Antibody Fv variants against Hydra vulgaris acyl-coenzyme A thioesterase THEM4

The surface of THEM4 covered by the starting Fv comprised a helical face, where hydrophobic and polar side chains lay together, and neighbouring strands and loops bearing aromatic, acidic and amide groups. Nothing here was measured: every structure, contact and effect on binding was computed.

Target sequence: MERLDIPDDSWSKKAKESNALLENFAQLNNWEKHDLVKQTGDIRTYGRCGNEKIFYGALFYSIHEQRAKGSITYGPWSSNGTNYVHGGAIATHHDSIAGTLVTKLFGPCVTAYLNINYKSPMSVGSTFLYECDVKKVEGRKIFVENKIFSFEHEQVVGDASALFVMLKKDLL

Starting Fv: VH: QVQLVQSGAEVKKPGASVKVSCKASGYTFALSLIHWVRQAPGQGLEWMGYIIPLNGSTKYNEKFKGKATMTSDTSASTAYMELSSLRSDDTAVYYCARKDLVSNDQPEYWGQGTTVTVSS VL: DIVMTQSPSTLSASVGDRVTITCKASQSIMNFLAWYQQKPGKAPKLLISDATSLQSGVPSRFSGSGSGTEFTLTISSLQPDDFATYFCQQKLSDPRTFGQGTKLEIK

Predicted structure:
């Protein structure tokens, strides 16, 4: 199956740099990489429109810290019809990184809500760093917070808060 | 604690070169972005560029391209900036500043500054 | 290069005063603006990032506002420790550029 998270010549210089920094961070801190494998029919891993990548980047996580960090570079097909990334593409990635982390920690979960703040426009072709932190667990409710950082501008460009709910055995 | 300690003041003649050091402690040096900023006497702040120690990647303000050369030594946790062909208008305090590229919730740290004086 | 213009260049104020420093960009920088404080003989200290985000350990009397081309740093009640020079910096476009500074002096 196609990998979306292995650097090649199609990756921008900033995307390769951010990936190298995250790989080094993960090695130093014993974080694990989550493999981003393209799956037909899964919007979270559908990384191409024809020959064009919709996005690329890598995701790392820690069970012990209950945290994830990743990179993403958005391609032209993530555009809102301008030079900027569509808010829905940003939302999909917020949900995907948080959902991946909580599933690794707690098993199957569903998103109950996702609240997103779009602080700054995000340019297509630019590279961003994501963080996701589990903030609280109450029974089957898992509260997470995400931040998006611009690699180029060294500042926060967006954030989100979400509630995930663990699936009960009879709903699997 | 995170600290950036810069080398001491330098007095140089025109045409010489100088190498300012910025030694880091208390954090993972390779995962940093090290900015260099200068301040001429009585003047404002001027961004010179940055270096990423992990891979030696640099970005220069075009104004200082050819004047400044940024390098780093990860084993010594030290960033360097060399100024060549010094002129009197290179007289300034030179600061290094560190930003963590992976953990953006960390404070921005500054070195104490290195005064470089160029006089004939 | 994006030019950052601060006003006023010098501001005289007394302890307890509310002060406002303005920074204007020559083109939109969205919210990619930082505010720094510098005391004589010392390195700059980051106060505010993202135009409005107060850095850890910075007193709550400091606040930032604005977006686009016009930004404001406000100190709600001046303390003796606040007499310094203040700089804005845009981080949208390289070269990153600072405003010329605003010197805040005791009246």
């Amino acid at each position: 199956m196609e990998r979306l998270d292995i650097p090649d010549d199609s990756w921008s210089k900033k995307a390769k740099e951010s990936n190298a920094l995250l790989e080094n961070f993960a090695q130093l801190n014993n974080w694990e990489k989550h493999d981003l494998v393209k799956q037909t029919g899964d919007i979270r891993t559908y990384g191409r429109c024809g020959n064009e990548k919709i996005f690329y980047g890598a995701l790392f996580y820690s069970i012990h810290e209950q945290r994830a960090k990743g990179s993403i570079t958005y391609g032209p097909w993530s555009s809102n019809g301008t030079n900027y990334v569509h808010g829905g593409a940003i939302a999909t990635h917020h949900d995907s990184i948080a959902g991946t982390l909580v599933t690794k920690l707690f098993g199957p979960c569903v998103t109950a809500y996702l609240n997103i703040n779009y602080k700054s426009p995000m340019s297509v072709g630019s590279t961003f760093l994501y963080e996701c932190d589990v903030k609280k667990v109450e029974g089957r409710k898992i509260f997470v917070e995400n931040k998006i950082f611009s690699f180029e501008h060294e500042q926060v460009v967006g954030d989100a808060s979400a509630l995930f709910v663990m699936l009960k055995k009879d709903l699997l | 604690q995170v600290q950036l300690v810069q080398s001491g003041a330098e007095v140089k003649k025109p045409g010489a070169s100088v190498k300012v050091s910025c030694k880091a402690s208390g954090y993972t040096f390779a995962l940093s972005l090290i900015h260099w900023v200068r301040q001429a006497p009585g003047q404002g702040l001027e961004w010179m560029g940055y270096i990423i120690p992990l891979n030696g990647s640099t970005k220069y303000n075009e104004k200082f391209k050819g004047k400044a050369t940024m390098t780093s030594d990860t084993s010594a946790s030290t960033a360097y900036m060399e100024l060549s062909s010094l002129r009197s208008d290179d007289t300034a305090v030179y600061y290094c500043a560190r930003k963590d590229l992976v953990s953006n919730d960390q404070p921005e740290y500054w070195g104490q500054g290195t005064t470089v004086t160029v006089s004939s | 290069d994006i030019v950052m213009t601060q006003s006023p260049s010098t501001l005289s104020a007394s302890v307890g005063d509310r002060v406002t420093i303005t920074c204007k960009a020559s083109q939109s920088i969205m919210n990619f603006l930082a505010w720094y404080q510098q005391k004589p003989g010392k390195a700059p200290k980051l106060l505010i990032s993202d135009a409005t985000s107060l850095q850890s350990g910075v007193p709550s009397r400091f606040s930032g506002s604005g977006s686009g081309t016009e930004f404001t740093l406000t100190i709600s009640s001046l303390q003796p420790d606040d007499f310094a020079t203040y700089f804005c910096q845009q981080k949208l476009s390289d070269p990153r550029t600072f405003g010329q500074g605003t010197k805040l002096e005791i009246k």

Binder residues carry HC or LC for the heavy or light chain, and unprefixed residues belong to the target. Numbering is sequential along each chain and follows no antibody scheme. Each candidate was made from the best design so far, called the template, and compared with it.

The first candidate had proline in place of LC Asn31, isoleucine in place of LC Leu92 and asparagine in place of LC Arg96. Its predicted binding was far worse than the template's. LC Asn31 had hydrogen-bonded to Ser120 and Gln155, the backbone of LC Leu92 to His153, and LC Arg96 to the backbone of Glu152, while also forming a salt bridge with Glu154. No reliable bound arrangement emerged. Proline lacks a backbone NH and asparagine lacks a charge, so either could have disrupted this polar network.

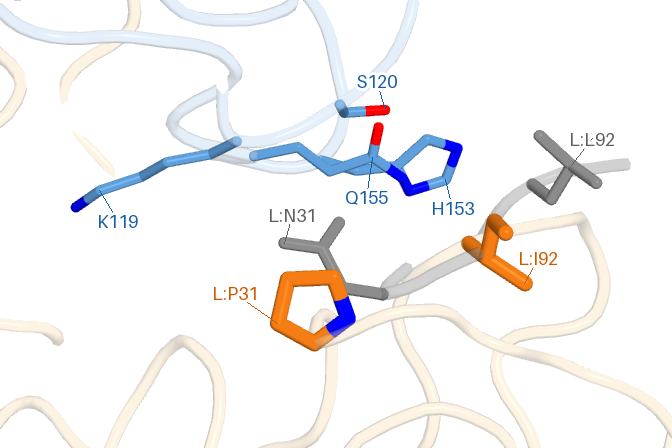
Proline at LC 31 and isoleucine at LC 92 are shown in orange, the old side chains in gray, and target Lys119, Ser120, His153 and Gln155 in blue. In every panel, a dashed line is a polar contact in that particular model; the text follows the consensus of the predictions, so the two can differ.

With tyrosine in place of HC Ile52, histidine in place of LC Asp50 and tyrosine in place of LC Arg96, the Fv was expected to bind far less avidly. HC Ile52 had only grazed Glu17, Leu21 and Phe151, while LC Asp50 had rested against Gln155. The new contacts could not be established. Losing the arginine's salt bridge was a plausible cause, though the added rings might also have crowded the interface.

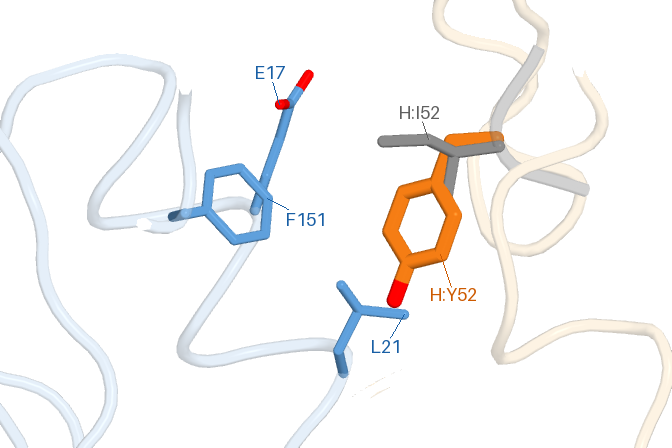
Tyrosine in place of HC Ile52, laid onto the template's pose, with target Glu17, Leu21 and Phe151.

A candidate with tyrosine in place of HC Thr28, valine in place of LC Met30 and glutamine in place of LC Asn31 ranked far below the template for predicted binding. HC Thr28 had made no lasting contact, whereas LC Met30 had lain against Pro121. The complex was too uncertain to interpret. In CDR-L1, valine may have fallen short of Pro121, or glutamine's extra methylene may have misaligned its amide with Ser120 and Gln155.

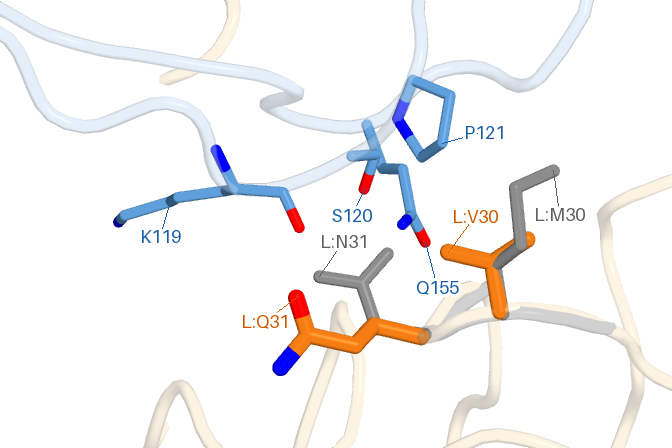
Glutamine at LC 31 and valine at LC 30, laid onto the template's pose, with target Lys119, Ser120, Pro121 and Gln155.

With phenylalanine in place of HC Leu33, the modelled interface was plausibly about as stable as before. Leucine at this CDR-H1 position had packed against Glu154, and the ring kept that contact while also reaching Phe151. There seemed to be room for an aromatic group but no clear benefit, and the template kept leucine.

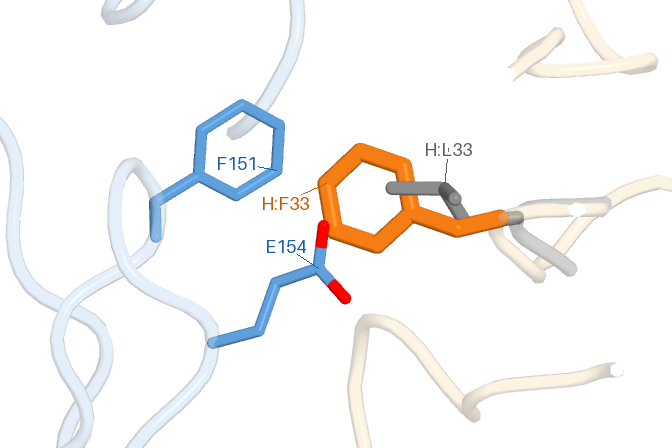
Phenylalanine in place of HC Leu33, with target Phe151 and Glu154.

With glycine in place of LC Arg96 as the sole replacement, computed binding was far worse than the template's. Glycine could supply neither the salt bridge to Glu154 nor the side-chain hydrogen bond to the Glu152 backbone, and the Fv found no dependable position. This suggested that the acidic loop needed the CDR-L3 arginine, although glycine's flexibility may have added to the loss.

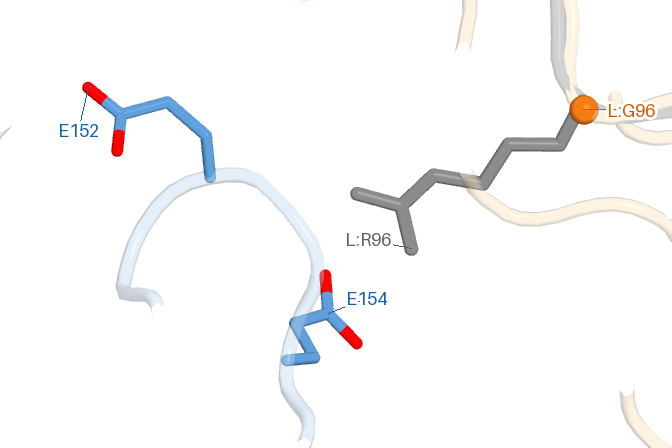
Glycine in place of LC Arg96, laid onto the template's pose, with target Glu152 and Glu154.

Given isoleucine in place of HC Leu31, phenylalanine in place of HC Ile52 and tyrosine in place of LC Asp50, the Fv was predicted to bind much less avidly. HC Leu31 had nestled against Leu21, Asn24 and Phe25 on the helical face. Altered branching there, or extra bulk near Leu21 or Gln155, might have spoiled the fit, but no trustworthy structure was available to distinguish these possibilities.

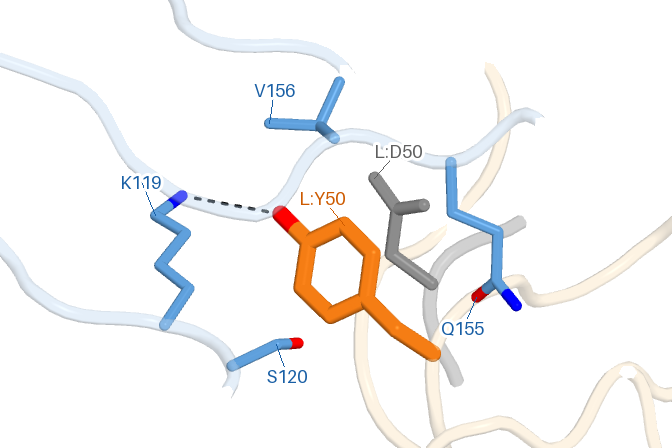
Tyrosine in place of LC Asp50, with target Lys119, Ser120, Gln155 and Val156.

The candidate carrying glutamine in place of HC Ser103, leucine in place of LC Phe32 and lysine in place of LC Arg96 ranked far lower than the template for computed binding. HC Ser103 had been marginal to the interface, but LC Phe32 had packed against Ser120, His153 and Gln155. The binding geometry was left unresolved. Keeping a positive charge at LC 96 was not enough in this combination, perhaps because arginine's branched tip or the phenylalanine ring was needed too.

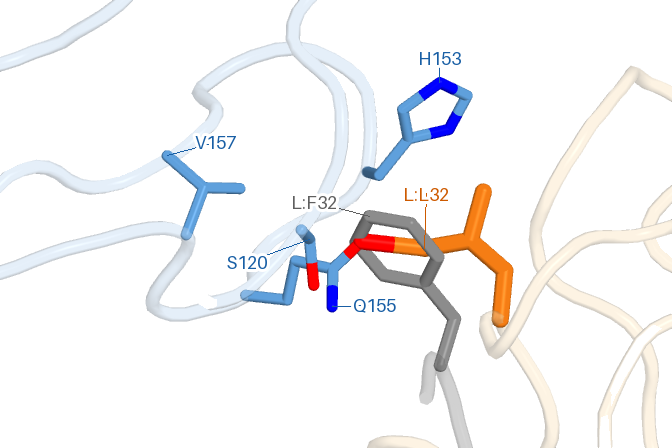
Leucine in place of LC Phe32, with target Ser120, His153, Gln155 and Val157.

With tyrosine in place of HC Asn104, the predicted interface was plausibly more stable. Asparagine at this CDR-H3 position had touched Phe149, whereas tyrosine spread across Glu131, Lys147, Phe149 and Val156. A broad ring with a polar tip probably suited this mixture of hydrophobic and charged side chains. This candidate became the template.

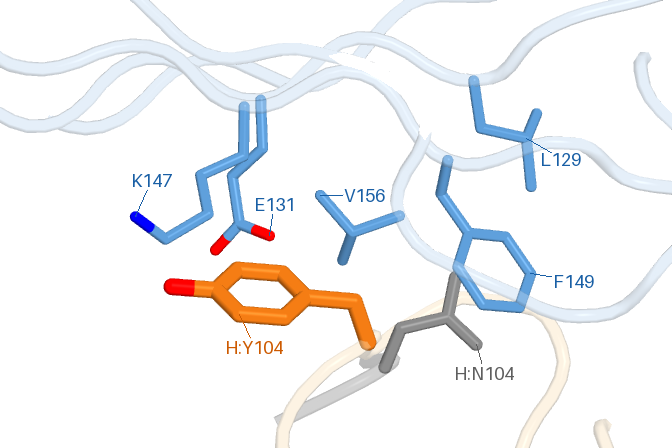
Tyrosine in place of HC Asn104, with target Leu129, Glu131, Lys147, Phe149 and Val156.

Next came tyrosine in place of HC Ser103, glutamate in place of HC Tyr104 and valine in place of LC Leu92. Modelled binding was worse than that of the new template. The Fv sat differently, with neither new HC residue steadily engaging the target, and LC Val92 met Leu21 and Phe25 where the leucine's backbone had bonded to His153. Glutamate removed the ring and might have been repelled by Glu131, but its role was not isolated.

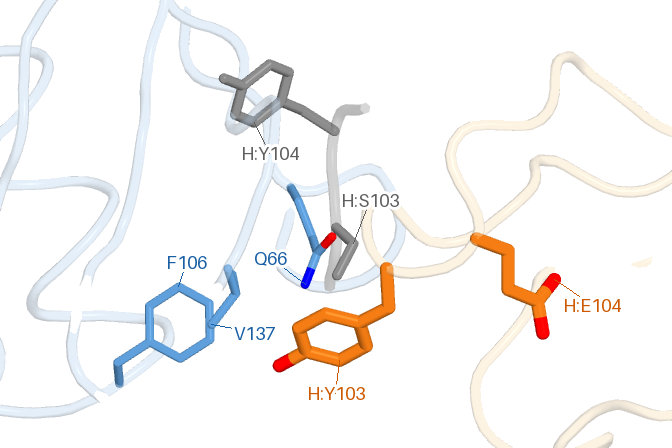
Glutamate at HC 104 and tyrosine at HC 103, with the template laid onto the new pose and target Gln66, Phe106 and Val137 drawn.

With histidine in place of LC Phe32, the Fv was expected to hold the target far less avidly. In the template this CDR-L1 ring had lain against His153, Gln155 and Val157, and the candidate could not be placed with confidence. Since histidine is aromatic too, its smaller size or greater polarity was the likely difficulty.

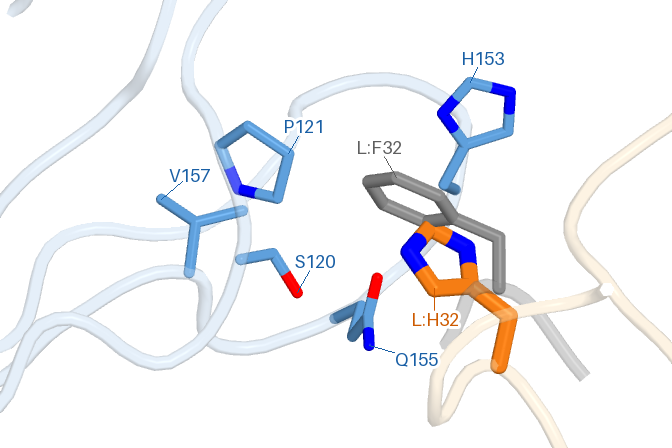
Histidine in place of LC Phe32, with target Ser120, Pro121, His153, Gln155 and Val157.

Another candidate combined tyrosine in place of HC Asp100, valine in place of LC Asn31 and glutamine in place of LC Asp50. Benchmarked against the template, it ranked far lower for predicted binding. HC Asp100 had no persistent target partner. LC Asn31 had hydrogen-bonded to Ser120, Gln155 and the backbone of Lys119, and LC Asp50 had formed a salt bridge with Lys119. No clear complex emerged, possibly because valine's side chain cannot hydrogen-bond and glutamine carries no charge.

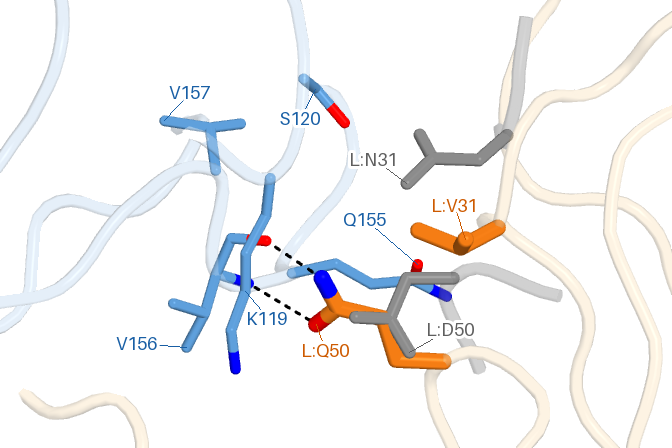
Glutamine at LC 50 and valine at LC 31, with target Lys119, Ser120, Gln155, Val156 and Val157.

Threonine in place of HC Ala30 gave a computed interface that was plausibly more stable. Alanine had merely brushed Leu21, while threonine hydrogen-bonded to Asn24. Elsewhere, HC Ile52 gained packing against Glu17 and the HC Thr58 backbone bonded to Lys13, though HC Leu31 lost its packing against Leu21. A small hydroxyl-bearing residue in CDR-H1 appeared to suit the amide on the helix. The replacement joined HC Tyr104 in the template.

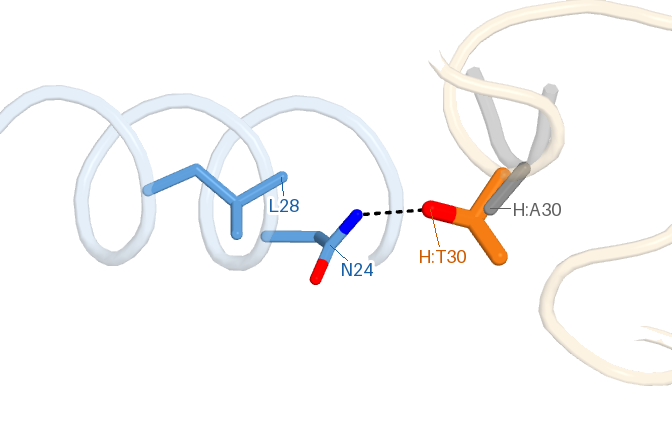
Threonine in place of HC Ala30, with target Asn24 and Leu28.

With glycine in place of LC Leu92, predicted binding was on par with the template's. The backbone hydrogen bond to His153 gave way to a faint contact, while HC Leu101 gained packing against Phe149. The leucine side chain probably contributed little directly, and the new packing may have offset the lost bond. The template was retained.

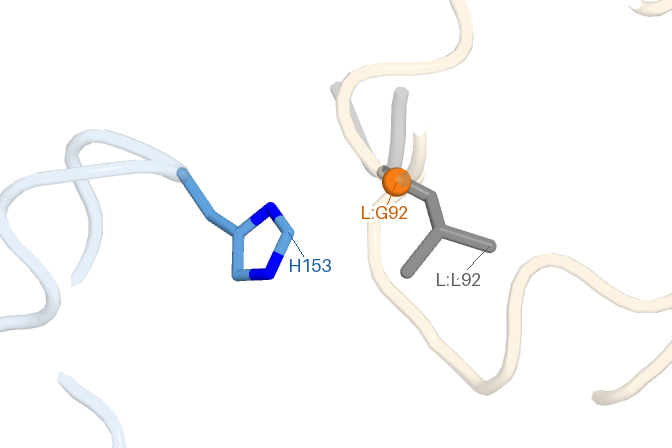
Glycine in place of LC Leu92, with target His153.

With tyrosine in place of LC Lys91, the Fv was modelled as binding far less avidly. This CDR-L3 lysine had hydrogen-bonded through its backbone to His153 and through its side chain to the backbone of Glu154. A rigid ring may not have fitted where the slender amine had reached, although the candidate's structure was too doubtful to confirm this.

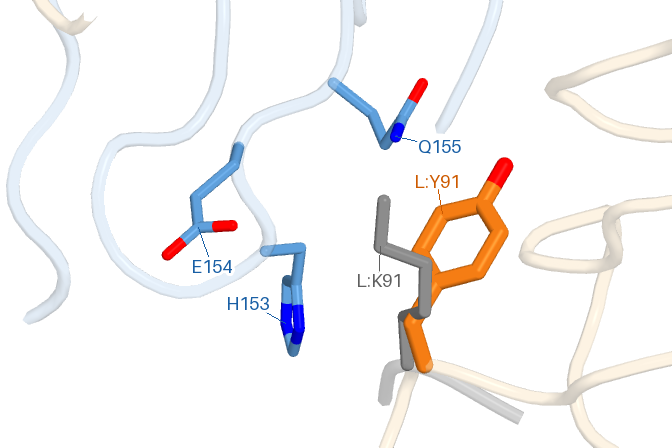
Tyrosine in place of LC Lys91, with target His153, Glu154 and Gln155.

A candidate with tryptophan in place of HC Tyr104, leucine in place of LC Lys91 and glutamate in place of LC Arg96 ranked far beneath the template for modelled binding. It had no settled orientation on the target. The LC replacements removed the amine that had bonded to the Glu154 backbone and reversed the charge facing that residue's carboxylate, making repulsion likely. Whether tryptophan suited the patch around Phe149 could not be judged.

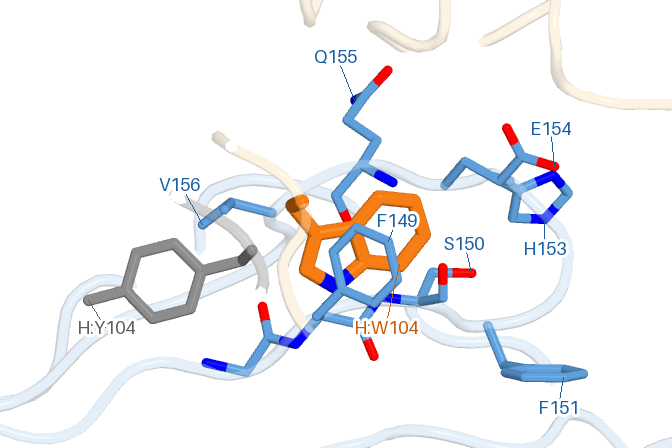
Tryptophan in place of HC Tyr104, laid onto the template's pose, with target residues including Phe149, Phe151, Glu154 and Val156.

With phenylalanine in place of HC Tyr104, glycine in place of LC Asn31 and glutamine in place of LC Lys91, the interface was predicted to be far less stable. Its contacts could not be reliably assigned. Phenylalanine preserved the ring that had covered Phe149 and Val156, so suspicion fell more on the LC side chains that had bonded to Ser120, Gln155 and the Glu154 backbone, though the effects were not separated.

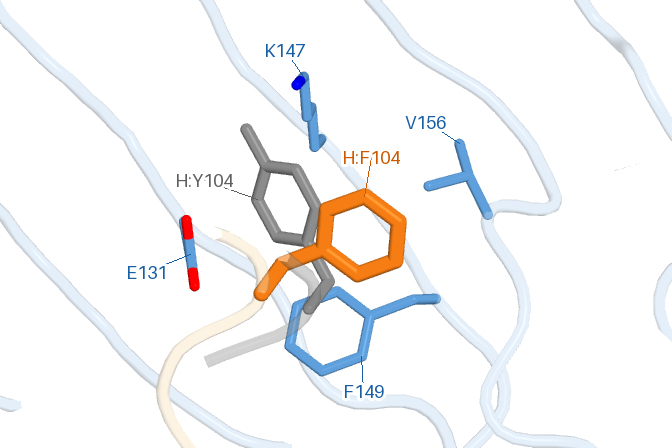
Phenylalanine in place of HC Tyr104, with target Glu131, Lys147, Phe149 and Val156.

With isoleucine in place of HC Leu33, valine in place of HC Asn55 and asparagine in place of HC Tyr104, computed binding was better than the template's. HC Ile33 packed against Glu154 and HC Val55 against Glu17, which their predecessors had only skimmed, while HC Asn104 kept just the contact with Phe149. HC Leu31 regained Leu21 and HC Lys99 hydrogen-bonded to the Glu154 backbone. Meanwhile HC Ile52 and HC Ser57 lost packing against Glu17, and HC Thr58 lost its bond to Lys13. Closer packing by the branched residues may have outweighed the missing ring, but no single replacement could be credited. All three were carried forward.

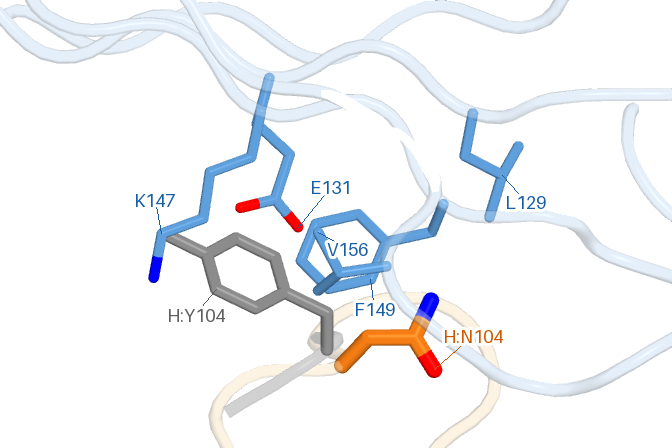
Asparagine in place of HC Tyr104, with target Leu129, Glu131, Lys147, Phe149 and Val156.

That candidate was the best overall and ranked far above the starting Fv for predicted binding. With HC 104 back to asparagine, it differed from the start by HC Thr30, HC Ile33 and HC Val55.

Final Fv: VH: QVQLVQSGAEVKKPGASVKVSCKASGYTFTLSIIHWVRQAPGQGLEWMGYIIPLVGSTKYNEKFKGKATMTSDTSASTAYMELSSLRSDDTAVYYCARKDLVSNDQPEYWGQGTTVTVSS VL: DIVMTQSPSTLSASVGDRVTITCKASQSIMNFLAWYQQKPGKAPKLLISDATSLQSGVPSRFSGSGSGTEFTLTISSLQPDDFATYFCQQKLSDPRTFGQGTKLEIK

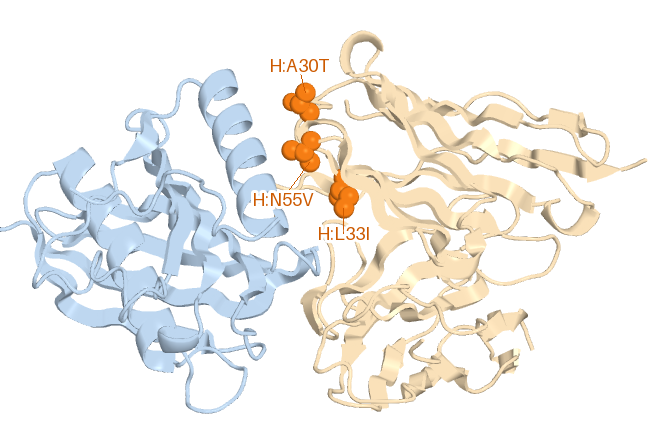
The whole final complex, with the target pale blue, the binder pale orange and the side chains that differ from the start as orange spheres.

The predictions favored preserving the LC contacts: arginine at LC 96 for Glu152 and Glu154, lysine at LC 91 beside the same loop, and phenylalanine at LC 32 against His153, Gln155 and Val157. They also supported keeping the short polar LC Asn31 and LC Asp50 near Gln155, though these were only changed in combinations. On the helical face, HC Leu31, HC Leu54, HC Leu101 and HC Val102 supplied hydrophobic packing around Leu21, and threonine at HC 30 was favored as a partner for Asn24. Branched aliphatic residues at HC 33 and HC 55 did well together, while tyrosine at HC 104 helped on its own but was dispensable. The replacements to avoid, by these predictions, were those that removed or reversed the charge at LC 96, put a bulky ring at LC 91, or made LC 32 smaller and more polar.